# A nanobody against tRNA-specific adenosine deaminase

The target is tRNA-specific adenosine deaminase, an enzyme that converts adenosine to inosine in tRNA. The site is the face of a helix, together with a neighbouring loop and strand.

Target sequence: MPNTNRTPTPTGAPAPARAPDPVRDRWRAAMRLALDEAGQAVPGGDVPVGAVVLSADGTTVLGVGHNEREATGDPTAHAEVLAIRRAAAKTGQWRLSGCTLVVTLEPCTMCAGAIVLSRVDRVVYGARDEKAGAAGSLWDVVRDRRLNHRPEVIEGVLAEECAALLTDFFRGR

Starting nanobody: EVQLVESGGGLVQAGGSLRLSCVASGITGGLDSMAWYRQPPGNERDWVATIVEEYTFYADSVKGRFTVSRDNAKNTLYLQMNSLEPEDTATYYCWDSTRKIWGQGTLVTVSS

Predicted structure:
Amino acid sequence: MPNTNRTPTPTGAPAPARAPDPVRDRWRAAMRLALDEAGQAVPGGDVPVGAVVLSADGTTVLGVGHNEREATGDPTAHAEVLAIRRAAAKTGQWRLSGCTLVVTLEPCTMCAGAIVLSRVDRVVYGARDEKAGAAGSLWDVVRDRRLNHRPEVIEGVLAEECAALLTDFFRGR
Amino acid sequence: EVQLVESGGGLVQAGGSLRLSCVASGITGGLDSMAWYRQPPGNERDWVATIVEEYTFYADSVKGRFTVSRDNAKNTLYLQMNSLEPEDTATYYCWDSTRKIWGQGTLVTVSS
Repeated sequence: MPNTNRTPTPTGAPAPARAPDPVRDRWRAAMRLALDEAGQAVPGGDVPVGAVVLSADGTTVLGVGHNEREATGDPTAHAEVLAIRRAAAKTGQWRLSGCTLVVTLEPCTMCAGAIVLSRVDRVVYGARDEKAGAAGSLWDVVRDRRLNHRPEVIEGVLAEECAALLTDFFRGR
Repeated sequence: EVQLVESGGGLVQAGGSLRLSCVASGITGGLDSMAWYRQPPGNERDWVATIVEEYTFYADSVKGRFTVSRDNAKNTLYLQMNSLEPEDTATYYCWDSTRKIWGQGTLVTVSS
């Protein structure tokens, strides 16, 4: 059935400017941690993607990771997978309920699957990945309704800085 | 030239406390994104705590025992370390993530 619930007629007030959002401000600060982690991939020749897993209150880092495919020869060693594995090991359980994954680049299909299976409540990402992104760009595996878990997705946090790190890396190759 | 110098390390018994300082010189623009790392003897450097603006983040192993803080008037980063354990023995480094520079380190030894 069509949705007839329309926005009420404006009363003459202008649309408010973007209000401060303490939750998104926290994700901006947390993305800085992920960016620092991403930089650690560069000496090993890995694409600079970084990820952190935060506890439910957003103050404890349970796991960190950066791309290590070149460094370790492991084709699954993406920042997201490593951060999730390390957080699960830290907490002693596989289910990361209440946690937030913060990653500098939109998750690929592999990492989107890991994210859903980890049961994190939220994924926050920086730059979009038009070539391989599975959280809204090419696919939306993270929010596929056929799956048993559907995290909240917050995109575009420090997107320009996250993208610049990748651009600088590929320009330097 | 910007330099970071840590101080406050030393020998302390388990259960004790220390406060580390990291003084930045040659700075224009403040210490907005700063971190503490530590390197246990014979091991890799591990992240400990980070402060970004007013937000603080901690490794699980130190949460509740360590507190990172900053005094912008003194261009100084602090790490208050309480309830120290022998596993906290390490050289502690400060890191400025904006400027990508490390301090020289200060040794903390916790005896049992």

All structures here are modelled, and each effect on binding comes from calculation rather than experiment. Numbering runs sequentially along each chain, not by an antibody scheme. Swaps are always in the binder, and each variant is built on and compared with the baseline, the best design so far.

## The helix face and adjoining loop

S33A changes a CDR1 serine that grazes the target's Arg32. Does this variant hold the target more tightly?

Prediction: Seemingly yes, and it becomes the baseline. Ala33 makes the same faint contact, so the contacts leave the gain unexplained.

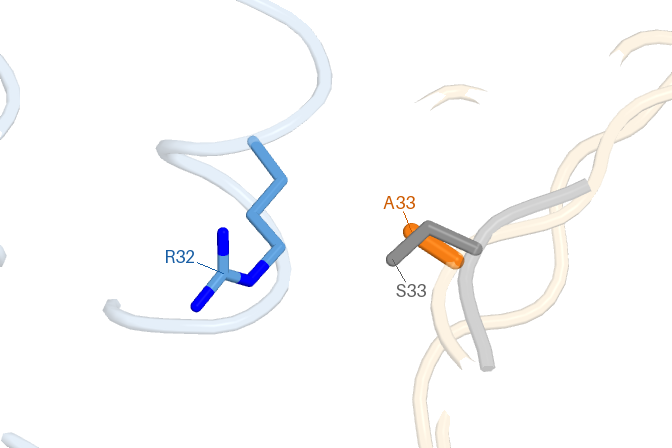
S33A beside the target's Arg32, with the old side chain gray, the new one orange and target residues blue. The close-ups each come from a single predicted structure, whose polar contacts are dashed; the text counts only contacts that most of the models share.

The binder's Ala59 brushes the target's Val61, and Ser97 in CDR3 hydrogen-bonds to the target's Asp36. True or false: A59I with S97H would boost affinity.

Prediction: False; affinity falls steeply, and no reliable complex emerges. Both swaps add bulk, and either might crowd the interface.

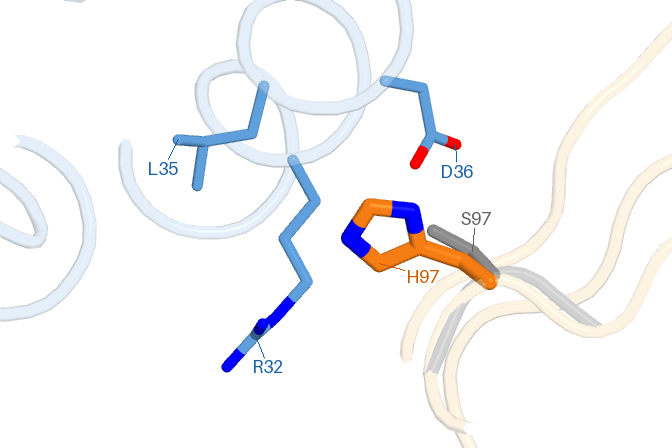
S97H overlaid on the baseline pose, near the target's Arg32 and Asp36.

Tyr55 in CDR2 rests on the target's Arg26 and Ala29, while Thr98 in CDR3 has no lasting contact. Is Y55F with T98I positive, negative or null for affinity?

Prediction: Positive, most likely, and both swaps join the baseline. Phe55 adds the target's Asp25 to its partners, Ile98 grazes Arg32, and Ser97 now also leans on that arginine. Less polar groups may suit the hydrocarbon stems of these charged residues, though neither swap is tested alone.

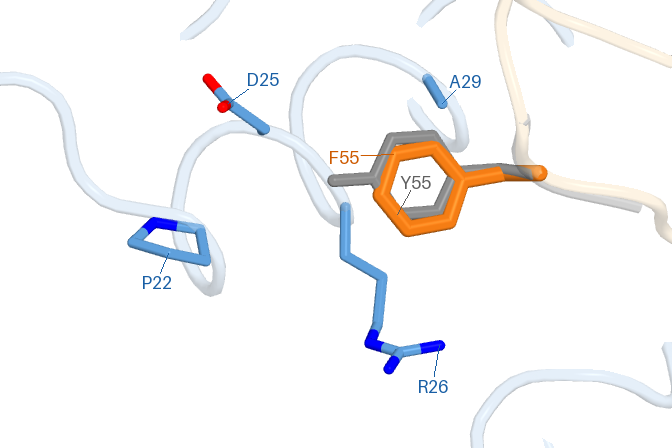
Y55F among the target's Asp25, Arg26 and Ala29.

Thr56 skims the target's Thr59, while Ser97 touches Arg32 and bonds to Asp36. Would T56A with S97T make a weaker binder?

Prediction: Not weaker, just about equivalent, so the baseline stays. Ala56 still skims the loop, while Thr97 merely rests against Asp36, without the hydrogen bond or arginine contact. The binder's Lys100 is no longer near the like-charged Arg32, which may offset those losses.

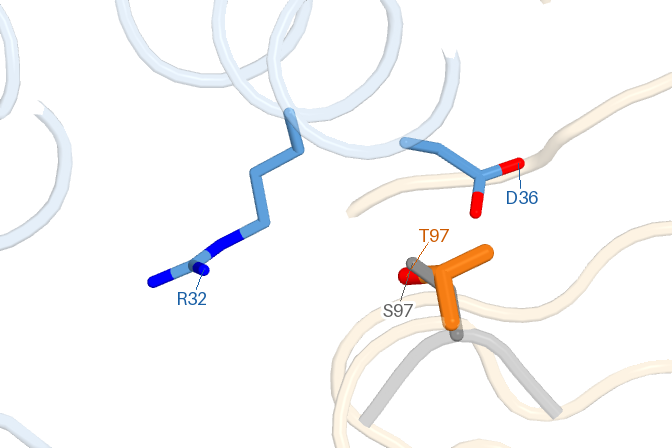
S97T beside the target's Arg32 and Asp36.

## CDR2 and its neighbours

Phe57 lies on the target's Ala29, Ala30, Leu33 and Leu54, and Thr56 skims the loop. How would you describe the impact of T56N with F57V?

Prediction: Strongly negative, most likely, with no dependable docking. Valine may be too short to cover this hydrophobic patch, although Asn56 could share the blame.

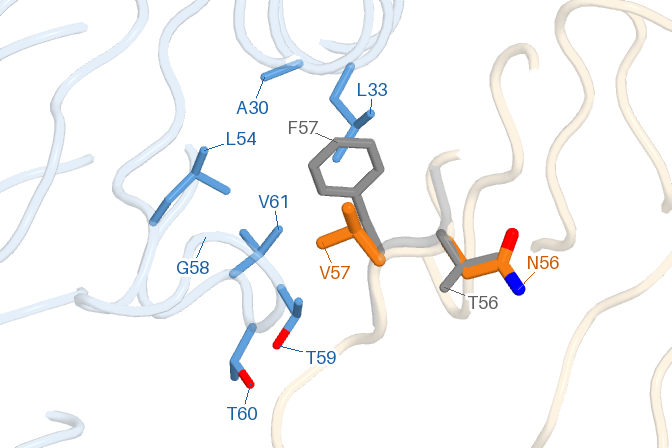
T56N and F57V overlaid on the baseline pose, near the target's Ala30, Leu33 and Leu54.

Thr50 touches the target's Leu33, Phe57 covers the hydrophobic patch, and the binder's Ala59 brushes Val61. Is complex formation favoured or disfavoured by T50I, F57L and A59V together?

Prediction: Disfavoured. Ile50 adds the target's Arg32, and Val59 grazes Thr60 and Val61. Leu57 trades Leu33 for the target's Thr59 and Val61, while Phe55 loses Ala29. CDR2 may sit less snugly on the helix.

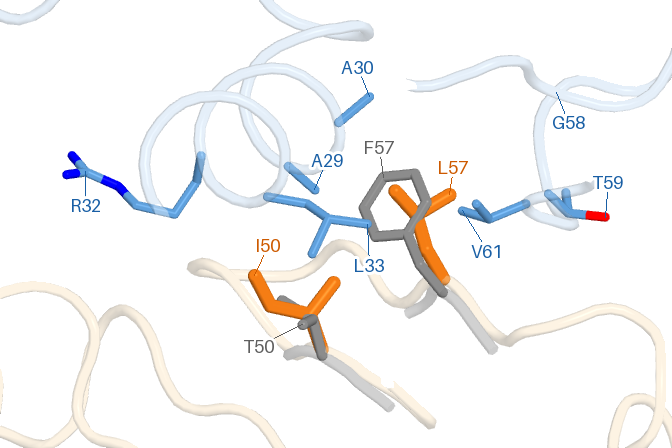
T50I and F57L near the target's Arg32, Leu33 and Val61.

F57L alone replaces the ring covering that patch. Does this variant grip the target more tightly?

Prediction: Seemingly not; its grip loosens drastically, and no credible complex forms. In this background, the broad ring apparently provides packing that leucine cannot supply unaided.

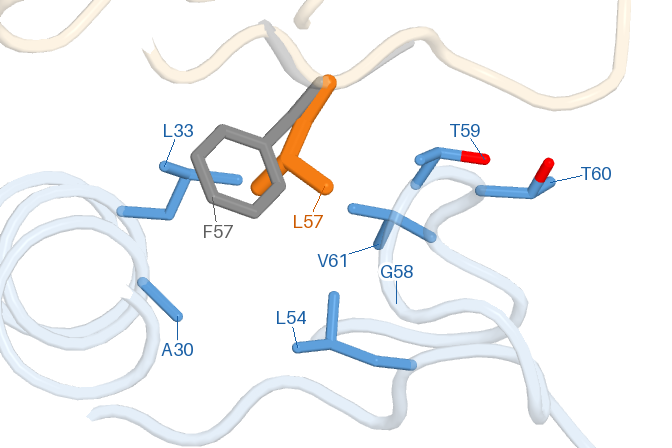
F57L overlaid on the baseline pose, near the target's Ala30, Leu33 and Leu54.

Phe55 lies against the target's Asp25, Arg26 and Ala29, and Ser97 bonds to Asp36. True or false: F55Y with S97T would raise affinity.

Prediction: False; affinity drops sharply, and the binding position becomes uncertain. Each residue is tolerated in an earlier design, so the combination may be at fault, but the contacts cannot show why.

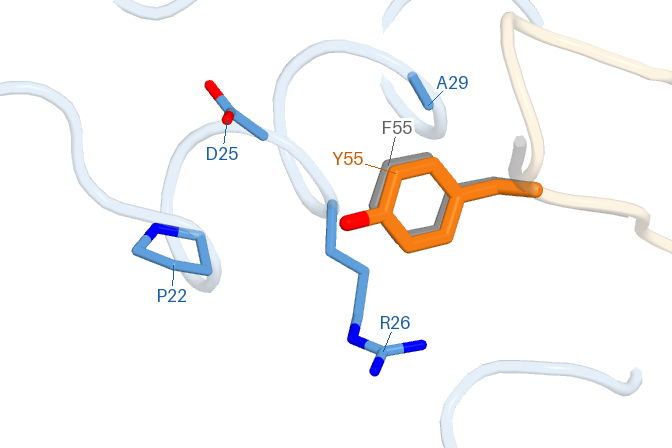
F55Y overlaid on the baseline pose, by the target's Asp25, Arg26 and Ala29.

Phe55 rests on the helix, while Thr56 and Ile98 lightly touch the target's Thr59 and Arg32, respectively. Rate F55S, T56V and I98T together as positive, negative or null.

Prediction: Heavily negative, most likely, without a trustworthy pose. Serine offers little of the ring's packing surface, which is a plausible cause among these swaps.

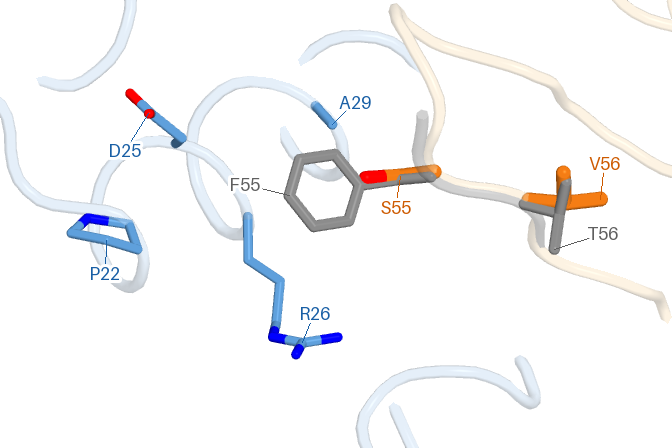
F55S and T56V overlaid on the baseline pose, by the target's Asp25, Arg26 and Ala29.

Tyr58 forms backbone-to-backbone hydrogen bonds with the target's Thr59 and Val61, while Phe55 and Ser97 contact the helix. Might F55L, Y58G and S97A together weaken binding?

Prediction: Yes, greatly, with no convincing complex. Leucine lacks a flat ring, glycine may loosen the paired backbone, and alanine has no hydroxyl for the target's Asp36. Any could contribute.

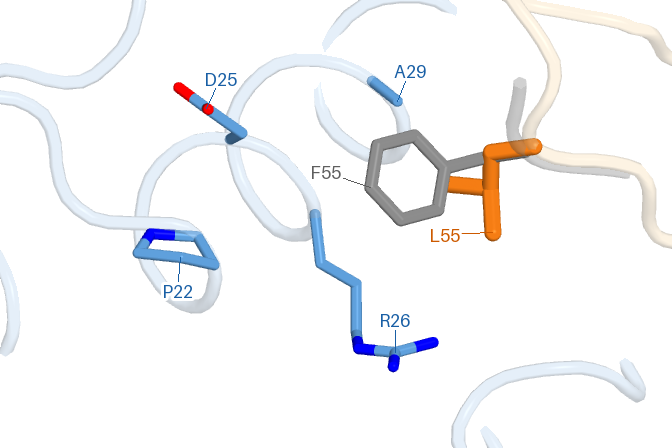
F55L overlaid on the baseline pose, by the target's Asp25, Arg26 and Ala29.

The binder's Thr28 has no persistent contact, Phe55 lies against the target's Arg26, and Ile98 grazes Arg32. What is the impact of T28S, F55R and I98N?

Prediction: Very negative, most likely, and no pose is well supported. Arg55 would bring positive charge beside the target's Arg26, perhaps outweighing any attraction to Asp25, though the other swaps may also matter.

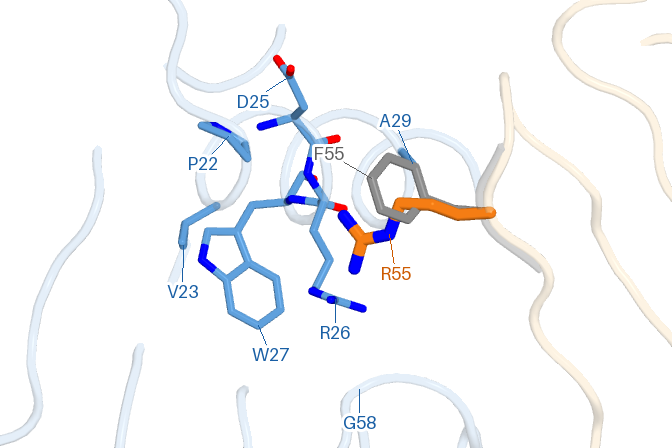
F55R overlaid on the baseline pose, by the target's Asp25, Arg26 and Trp27.

## The CDRs and framework along the helix

The binder's Asp32 makes no regular contact, Phe57 covers the hydrophobic patch, and Trp95 in CDR3 presses on and hydrogen-bonds to the target's Asp36. Do D32I, F57L and W95I together favour or disfavour the complex?

Prediction: Favoured, and all three swaps enter the baseline. Ile32 stays clear of the target, Leu57 meets its Ala29, Ala30 and Val61, and Ile95 only grazes Asp36. Framework Tyr37 now rests on the target's Asp36 and Gln40 and hydrogen-bonds to Glu37. Meanwhile, Thr50 eases off Leu33 and Tyr58 loses its backbone bonds.

Removing the bulky tryptophan may let the framework approach the helix. Since F57L alone fares badly, its value here seems to depend on the accompanying swaps.

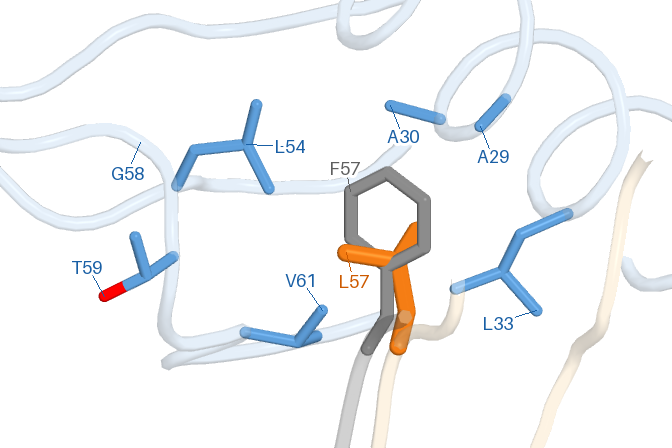
F57L among the target's Ala29, Ala30, Leu33 and Val61.

Leu57 occupies the hydrophobic patch, Ser97 bonds to the target's Asp36, and both Ser97 and Ile98 touch Arg32. Does a variant with L57N, S97Y and I98F hold on more tightly?

Prediction: Seemingly not; its grip is far looser, with no reliable placement. A polar amide probably suits the patch poorly, and the new rings may crowd CDR3.

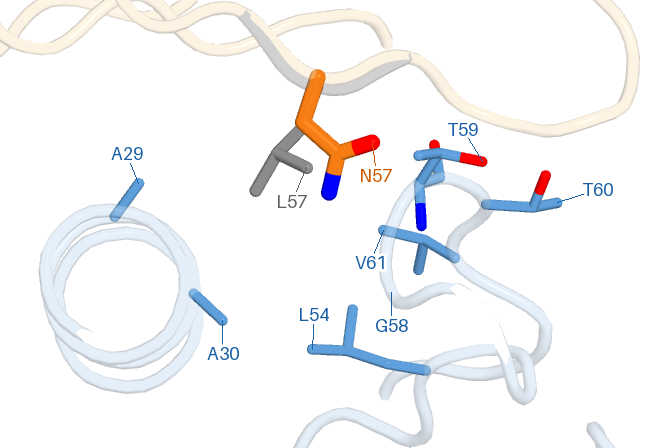
L57N overlaid on the baseline pose, near the target's Ala29, Ala30 and Val61.

Thr50 brushes the target's Ala29 and Leu33, Glu53 its Arg28, and Ile98 its Arg32. True or false: T50M, E53D and I98M together would boost affinity.

Prediction: False; affinity goes far down. Both methionines press on the target's Arg32, Met50 also meets Leu33, and Tyr58 regains its backbone bond to Val61, while Asp53 loses touch. The added contacts do not explain the drop, though crowding around the arginine is possible.

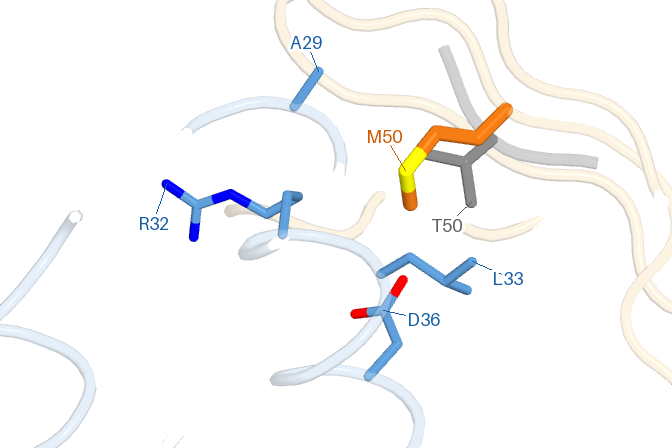
T50M near the target's Arg32 and Leu33.

Gly29 in CDR1 has no sustained contact with the target. Is G29A positive, negative or null for affinity?

Prediction: Null, most likely, so the baseline stays. The alanine also remains out of contact, which probably explains why its methyl group matters little.

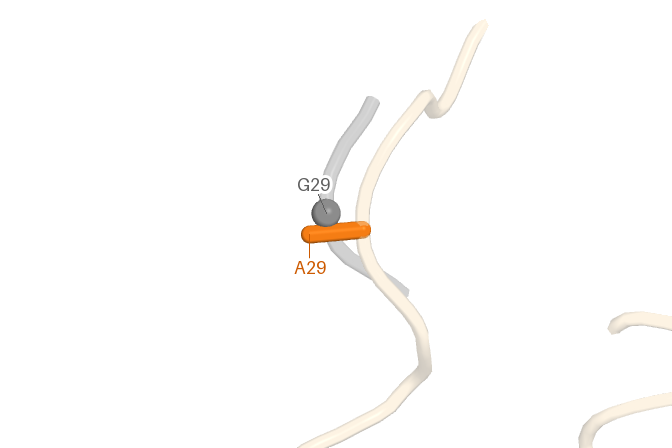
G29A, with no target residue close enough to draw.

Thr56 now lacks a steady partner, while Ser97 touches the target's Arg32 and bonds to Asp36. Would T56A with S97T weaken this baseline?

Prediction: Yes, a weaker binder. Thr97 keeps the arginine contact but loses the hydrogen bond, and Tyr37 loses its helix contacts. Ala56 and Leu57 touch the target's Thr59, and Tyr58 pairs with the loop again. The binder seems to shift toward the loop at the helix's expense, so a previously neutral pair now carries a cost.

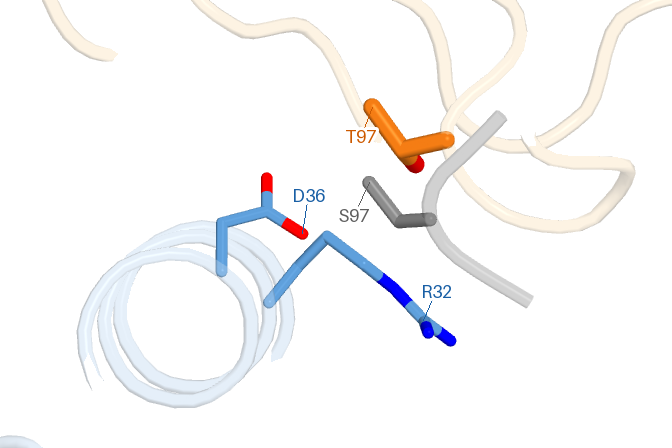
S97T next to the target's Arg32 and Asp36.

Glu53 grazes the target's Arg28, and Thr56 is out of steady contact. How would you describe the impact of E53D with T56A?

Prediction: Negative, most likely, so the baseline stays. Neither new residue keeps in contact with the target. The shorter aspartate may lose a weak attraction to Arg28, though an effect of Ala56 cannot be excluded.

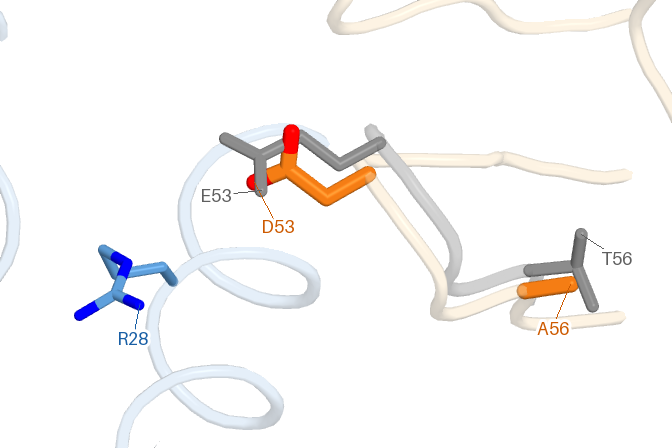
E53D and T56A near the target's Arg28.

## The whole interface

The best design carries D32I, S33A, Y55F, F57L, W95I and T98I. It is predicted to bind far better than the start, with moderate confidence in the modelled interface.

Final nanobody: EVQLVESGGGLVQAGGSLRLSCVASGITGGLIAMAWYRQPPGNERDWVATIVEEFTLYADSVKGRFTVSRDNAKNTLYLQMNSLEPEDTATYYCIDSIRKIWGQGTLVTVSS

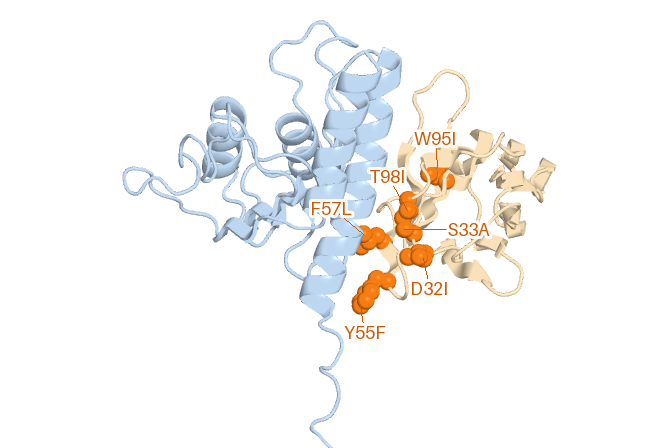
The final complex, with the target pale blue, the binder pale orange and changed side chains as orange spheres.

The predictions favour hydrophobic cover for the target's Ala29, Ala30, Leu33, Val61 and Val64, supplied by the binder's Trp47, Val52 and Leu57. Position 57 needs a sizeable nonpolar side chain, with leucine or phenylalanine depending on the rest of the binder. Position 55 does best with phenylalanine against the target's Asp25.

Polar contacts flank this core. The binder's small Ser97 bonds to the target's Asp36 and, with the binder's Ala33, rests against Arg32. Tyr37 bonds to the target's Glu37 and joins Trp102 on Gln40, perhaps helped by a smaller residue at 95. The binder's Lys63 bonds to the target's Thr59 and Thr60, and its Asp60 meets Lys90.

The predictions disfavour variants with nonaromatic residues at 55, small or polar ones at 57, extra bulk at 50 or 97, or a shortened Glu53, although all those swaps come in combinations. They also favour keeping Tyr37 on the helix over restoring backbone bonds to the loop.